Side-chain swaps in a minibinder against MraZ

A strand leucine, cradled by the binder's first helix, marks this site on MraZ, a transcriptional regulator from Pseudomonadota. The site also takes in neighbouring strands, loops and a short helix. All structures and outcomes here are computed, and none rests on a binding measurement.

Target sequence: MAFRSEILIKLDKKGRVLLPAAFRDELPADDRGAFVLYHSPNVAGVVNGNSRAGFDAMLDRLRMEALGPKGSLKVALDDEAFDPAGYLSAGARTVPMEPDGRFTLPAEFAQILETEEGVMLVGKGDKFQLWNPKRWQARRDSDREKMAAFVRGLTGGEA

Starting minibinder, 85 residues: PSLRARLIAAEYQRLADERNEIYDGIEELSVFANDVWQAADEPTGGEEKDEVARQSREVGEADQRLLDLWKENQRQLNALLASIS

Folding the sequences together gives this model.
């Protein structure tokens, strides 16, 4: 699956949001009745999203890389062990979605996004993100400058 | 730059402009969908109910049309980028 694009999506007064068909098309055809939202682990005020299967696959990879092949048993038997997958799962919400792409943004996430008019829906390949539009514009402007510097480094700095 | 390089840059720009038009359309659709959903919350008469049903179908049709346009735009972009290598 590959989520791409950046699209401004409006909320109504009840917190309802359209997930556009371009993003719904990346969900598994047999599992489009819901998706998962969770907090970005390293960027405050950003909400990550994925299919249920995509979220579970990410948790499985995280357990394997962080804790090794026996990590699931270790965290099942030791409630004091740090479980990064359990941390993400505890903050995650399964969000129901109507066939027309309507969903209600949970109030917890709406508060973090500080949204008044809309959210920026951003594709990140194997996941998508919801951003405050002004914060996303600032991040994109900063990243554009970093990309330009990166390209100059590759080309020797002289055109 | 070569003529080939200029033609590629022009086609890339055309595809980028088209993509931004599709994004603008999705934003407008999100506003229209919200209006339709809000109207559906307060049905009053038979004619208003029929109009909301018609508008709901319009939302779905526009959403599908925007997806089709987006897919074709991405197909053309991928083909252009492949032709550069």
């Amino acid at each position: 699956m590959a989520f791409r694009s950046e699209i401004l999506i409006k909320l109504d007064k009840k917190g309802r949001v359209l997930l556009p068909a371009a993003f719904r098309d990346e969900l598994p055809a047999d599992d489009r009745g819901a998706f998962v939202l969770y907090h970005s682990p390293n960027v405050a005020g950003v909400v990550n999203g994925n299919s249920r299967a995509g979220f579970d696959a990410m948790l499985d990879r995280l357990r394997m890389e962080a804790l090794g092949p026996k990590g699931s048993l270790k965290v099942a038997l030791d409630d004091e062990a740090f479980d990064p997958a359990g941390y993400l799962s505890a903050g995650a919400r399964t969000v129901p979605m109507e066939p027309d792409g309507r969903f209600t943004l949970p109030a917890e996430f709406a508060q973090i996004l500080e949204t008044e008019e809309g959210v920026m829906l951003v594709g990140k390949g194997d996941k998508f993100q919801l951003w405050n539009p002004k914060r996303w514009q600032a991040r994109r402007d900063s990243d554009r400058e970093k990309m330009a510097a990166f390209v100059r480094g590759l080309t020797g700095g002289e055109a | 730059p070569s003529l080939r390089a200029r033609l590629i840059a022009a086609e890339y720009q055309r595809l980028a402009d088209e993509r931004n038009e599709i994004y603008d359309g999705i934003e407008e659709l999100s506003v229209f969908a919200n209006d339709v959903w809000q109207a559906a919350d307060e049905p009053t008469g038979g004619e208003e109910k029929d109009e909301v049903a018609r508008q709901s179908r319009e939302v779905g049709e526009a959403d599908q049309r925007l997806l089709d346009l987006w897919k074709e735009n991405q197909r053309q972009l991928n083909a252009l980028l492949a032709s550069i290598s």

Each step makes one swap in the current lead, the best binder so far, and is judged against it.

1. What does I26E do in the binder's first helix? Result: The swap is disfavored by the calculation. I26 rests against target I7 and P20, whereas glutamate keeps only I7, and binder S30 also loses touch with target L18. A charged group probably suits this nonpolar patch poorly, and I26 stays.

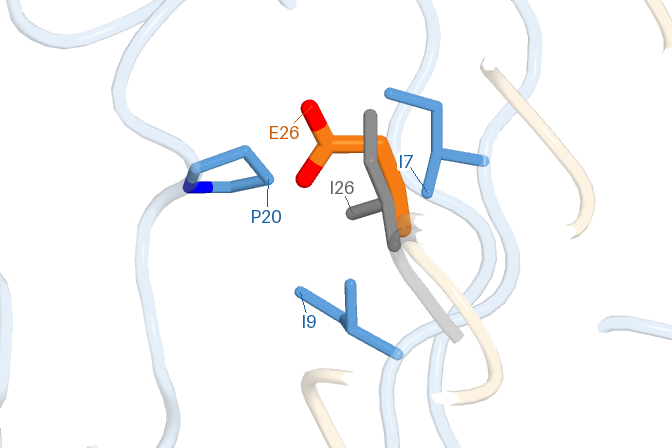
I26E with target I7, I9 and P20, showing the old side chain in gray, the new one in orange and target residues in blue. Throughout, dashed lines are the polar contacts of just the one model drawn; the text follows the consensus of the predictions, so the two can differ.

2. How does L67A fare in the second helix? Result: It outperforms the starting design in silico and becomes the current lead. Leucine touches A21, A22 and D25 on the target helix, and alanine keeps A21 and A22. Binder K71 now lies against D25, while binder N34 gains a hydrogen bond to the backbone of target L11. The smaller side chain may let the surfaces settle together more comfortably.

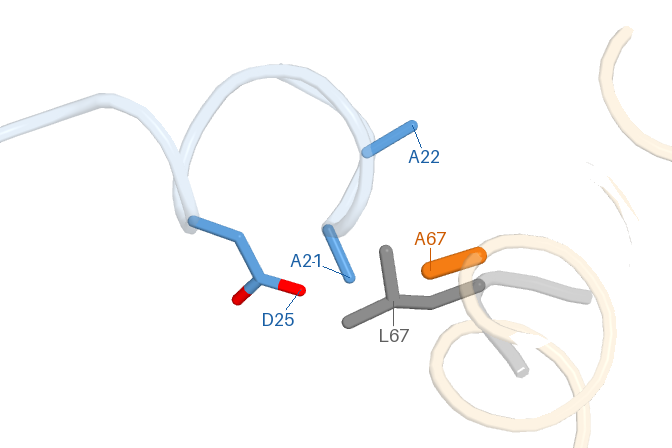
L67A beside target A21, A22 and D25.

3. What happens when A67R puts a long, positive side chain at the same position? Result: The predicted effect is strongly negative. Alanine sits against target A21 and A22, but the arginine variant cannot be placed reliably, so its contacts are unknown. Crowding is a plausible cause, and A67 is kept.

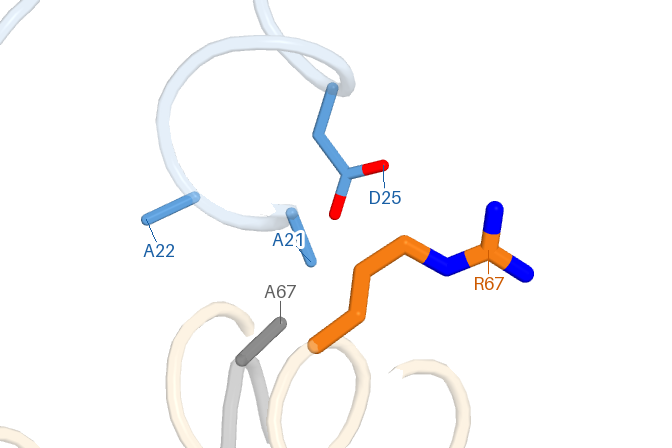
A67R with target A21, A22 and D25.

4. What about A67M, which offers a flexible, uncharged side chain? Result: It underperforms the current lead in silico by a wide margin. Methionine retains target A21 and A22 and reaches D25, as leucine does, so no lost contact explains the drop. With leucine, arginine and methionine all trailing alanine, the position appears to prefer a small residue.

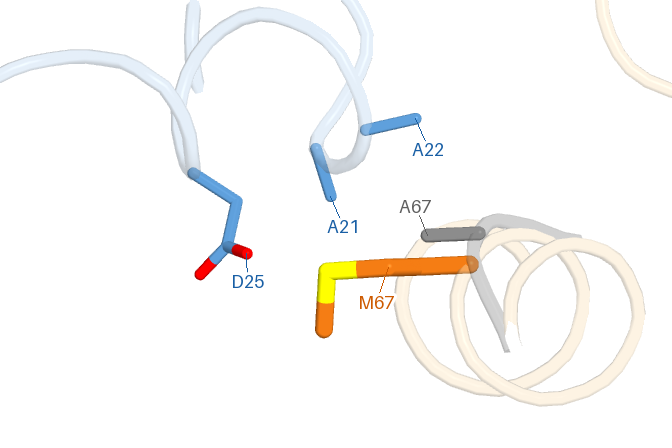
A67M next to target A21, A22 and D25.

5. How does the first helix respond to S30W? Result: The calculation strongly disfavors it. Serine nestles against target I9 and L18 and hydrogen-bonds to the backbone of K10, while the tryptophan variant yields no dependable binding arrangement. The large ring probably cannot fit where serine approaches the strand so closely. S30 remains.

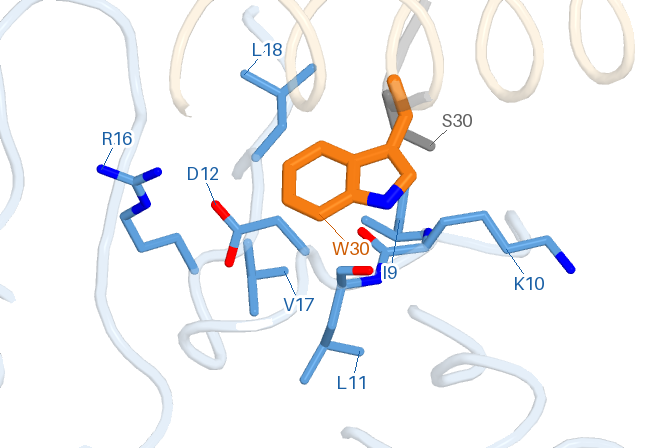
S30W, laid onto the earlier design's pose, with target I9, K10, L11, D12, R16, V17 and L18.

6. What follows from reversing a first-helix charge with E27R? Result: The swap is predicted to be neutral, and the current lead stands. Glutamate and arginine both lean on target L8, which suggests that this contact uses the carbon stem of the side chain more than its charged tip.

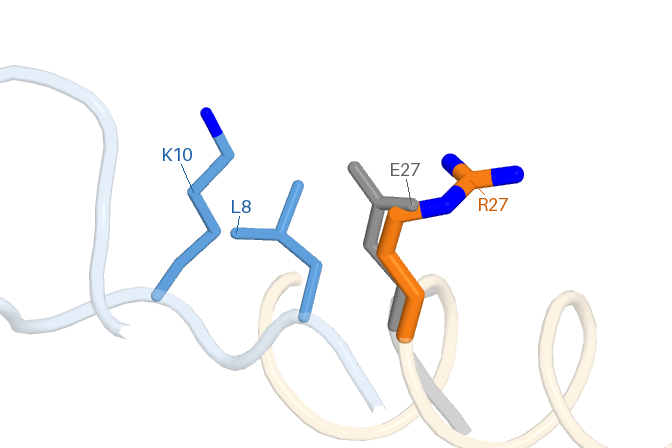
E27R near target L8 and K10.

7. What is the effect of D41L, toward the end of the first helix? Result: It is predicted to be deleterious. Aspartate forms salt bridges with target K14 and R16, and leucine touches both without pairing with their charges. Binder W37 also trades packing against target R16 for D100, and binder N34 loses its bond to target L11. The missing charge pairs are the likeliest cost, and D41 is retained.

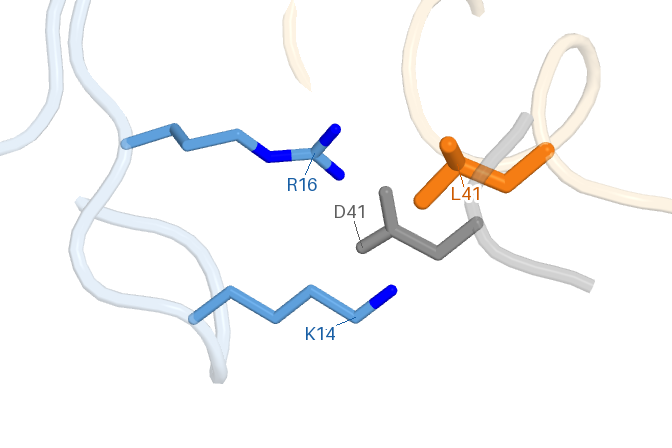
D41L with target K14 and R16.

8. Does shortening the acid by one carbon, in E27D, make a difference? Result: The predicted effect is negative, so E27 stays. Aspartate only grazes target L8, and the hydrogen bonds from binder S30 and N34 to the backbones of target K10 and L11, respectively, disappear. Since arginine is tolerated here, reach seems to matter more than charge.

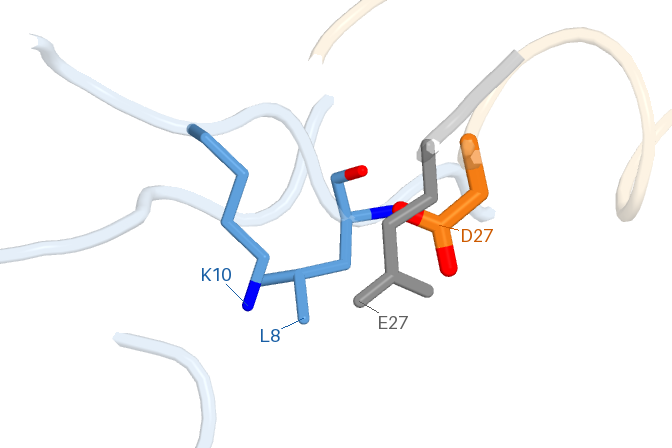
E27D beside target L8 and K10.

9. How does N34A, in the first helix, compare? Result: It is favored by the calculation and joins L67A in the current lead. Asparagine hydrogen-bonds to the backbone of target K10 and L11 and touches D12. Alanine simply rests on K10, which binder V31 no longer contacts. The contacts do not explain the gain, though one possibility is that the amide's bonds fail to repay the cost of removing it from water.

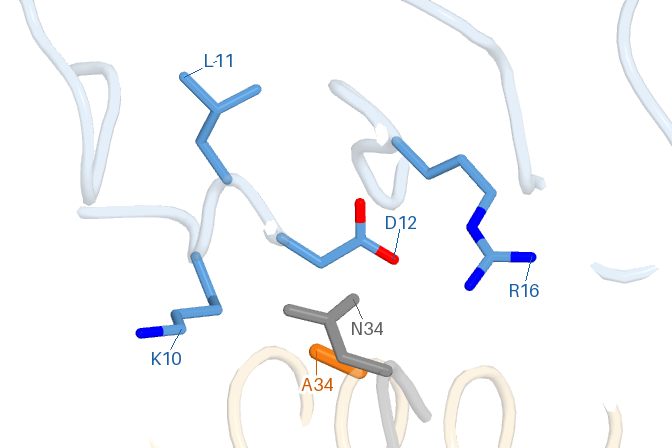
N34A with target K10, L11, D12 and R16.

10. What comes of A16V, earlier in the first helix? Result: The calculation shows essentially no preference, and A16 is kept. Alanine touches target F3, while valine finds no lasting partner. Binder L15 and R19 also let go of F3, and binder A34 of target K10. The contacts with F3, in a loop near the target's N terminus, may contribute little.

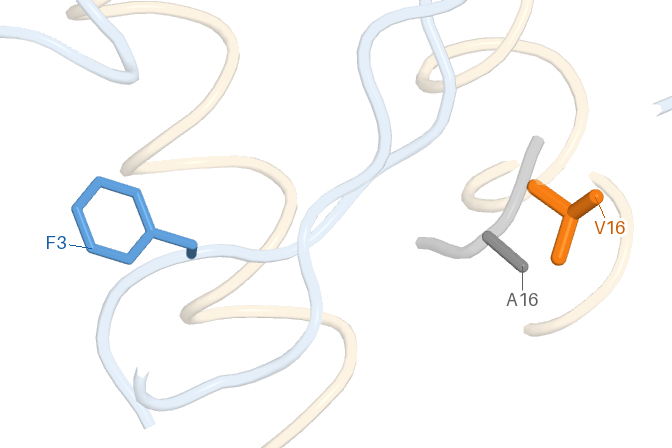
A16V and target F3.

11. And L15M, at the neighbouring position? Result: It performs on a par with the current lead in silico and is not carried forward. Leucine lies against target F3, but methionine makes no consistent contact with the target. Again, an F3 contact looks dispensable.

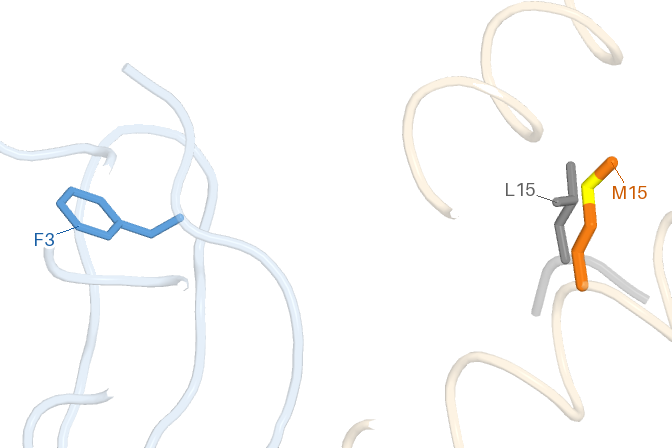
L15M shown with target F3.

12. What if E27L removes the charge at binder position 27? Result: The predicted effect is neutral, leaving glutamate in place. Leucine preserves the contact with target L8, while packing against target K10 passes from binder A34 to S30 and V31. Any of glutamate, arginine or leucine apparently offers enough hydrocarbon to meet L8.

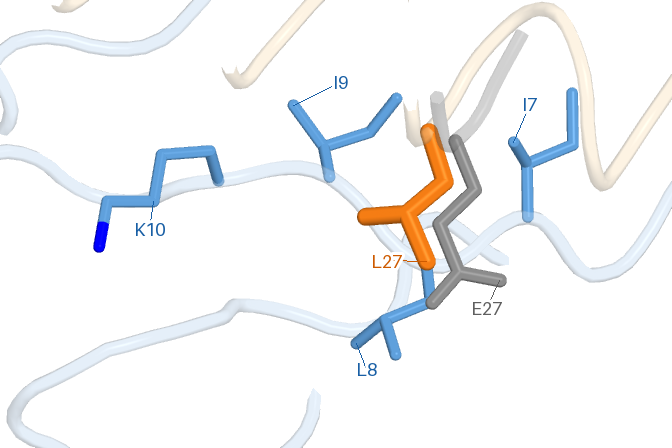
E27L alongside target I7, L8, I9 and K10.

13. How does an aromatic ring fare in D41Y? Result: The swap is predicted to be highly deleterious, and the current lead is unchanged. Tyrosine still touches target K14 but gives up the salt bridges to K14 and R16, and binder L15, A16 and R19 part from target F3. New contacts, including a hydrogen bond from binder W37 to target D100, do not compensate. Taken with D41L, this suggests that the basic patch needs an acidic partner.

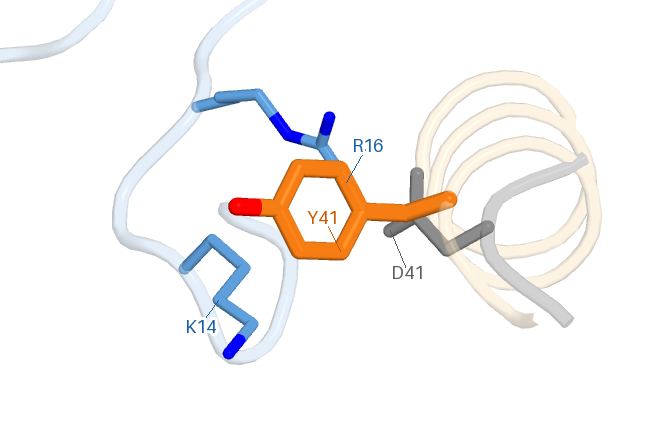
D41Y next to target K14 and R16.

14. What does Y12T change, early in the first helix? Result: It is predicted to be neutral, so Y12 remains. Tyrosine merely brushes target M1, A2 and F3, and threonine has no stable contact. Binder L15, A16 and R19 lose F3, while binder V31 regains target K10. This end of the interface seems to carry little weight.

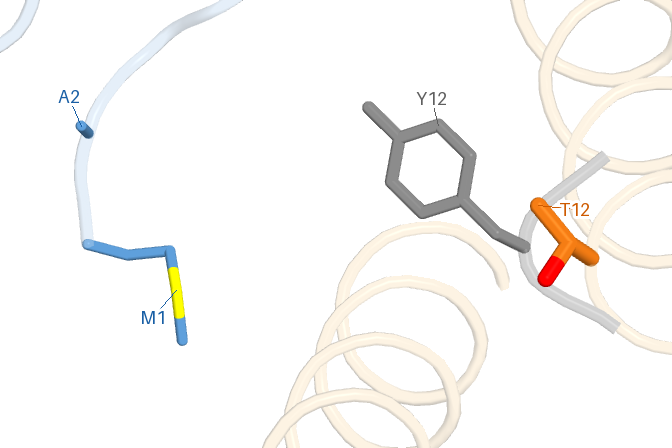
Y12T with target M1 and A2.

15. What happens with Y23I, in the middle of the first helix? Result: The swap is predicted to be beneficial and enters the current lead. Tyrosine touches target S5 and I7, and isoleucine only I7. Binder E27 and W70 now also reach I7, and E27 hydrogen-bonds to the backbone of target L8, although binder D63 loses target P20 and binder A67 loses target A22. The more compact side chain may allow its neighbours to close around I7.

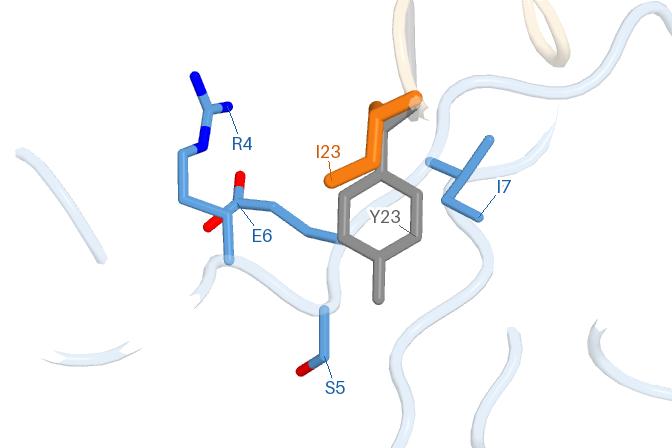
Y23I beside target R4, S5, E6 and I7.

The best design overall carries Y23I, N34A and L67A. It far outperforms the start in silico, and its interface is predicted with confidence.

Final sequence: PSLRARLIAAEYQRLADERNEIIDGIEELSVFAADVWQAADEPTGGEEKDEVARQSREVGEADQRLADLWKENQRQLNALLASIS

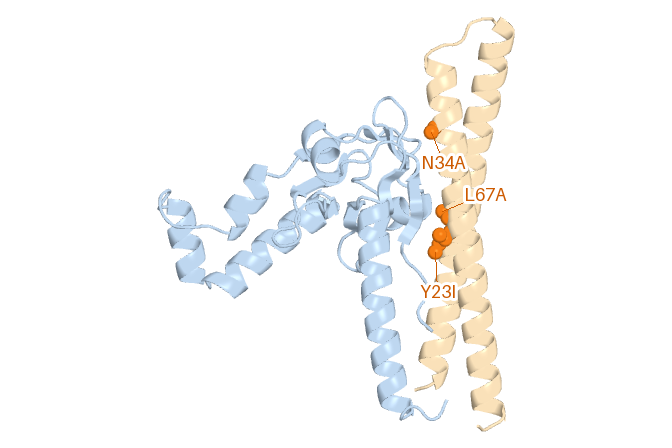
The whole final complex, with the target in pale blue, the binder in pale orange and the side chains from Y23I, N34A and L67A as orange spheres.

What does MraZ want from a binder? Along the target's strands, the predictions favor isoleucines at binder positions 23 and 26 against target I7, and a side chain at 27 that reaches target L8, whatever its charge. They favor small residues at close approaches: binder S30 and A34 by target K10, and binder A67 against target A21. At position 41 they favor an acid paired with target K14 and R16.

The modelled interface also includes binder W37 across target R16, V17, L18 and R102, binder W70 against target I7, A22 and F23, and salt bridges from binder D63 and K71 to target R24 and D25, respectively. No swap tests these. The swaps at binder positions 12, 15 and 16 make little predicted difference. The calculations argue against an acid at 26, a short acid at 27, bulk at 30 or 67, and an uncharged replacement at 41.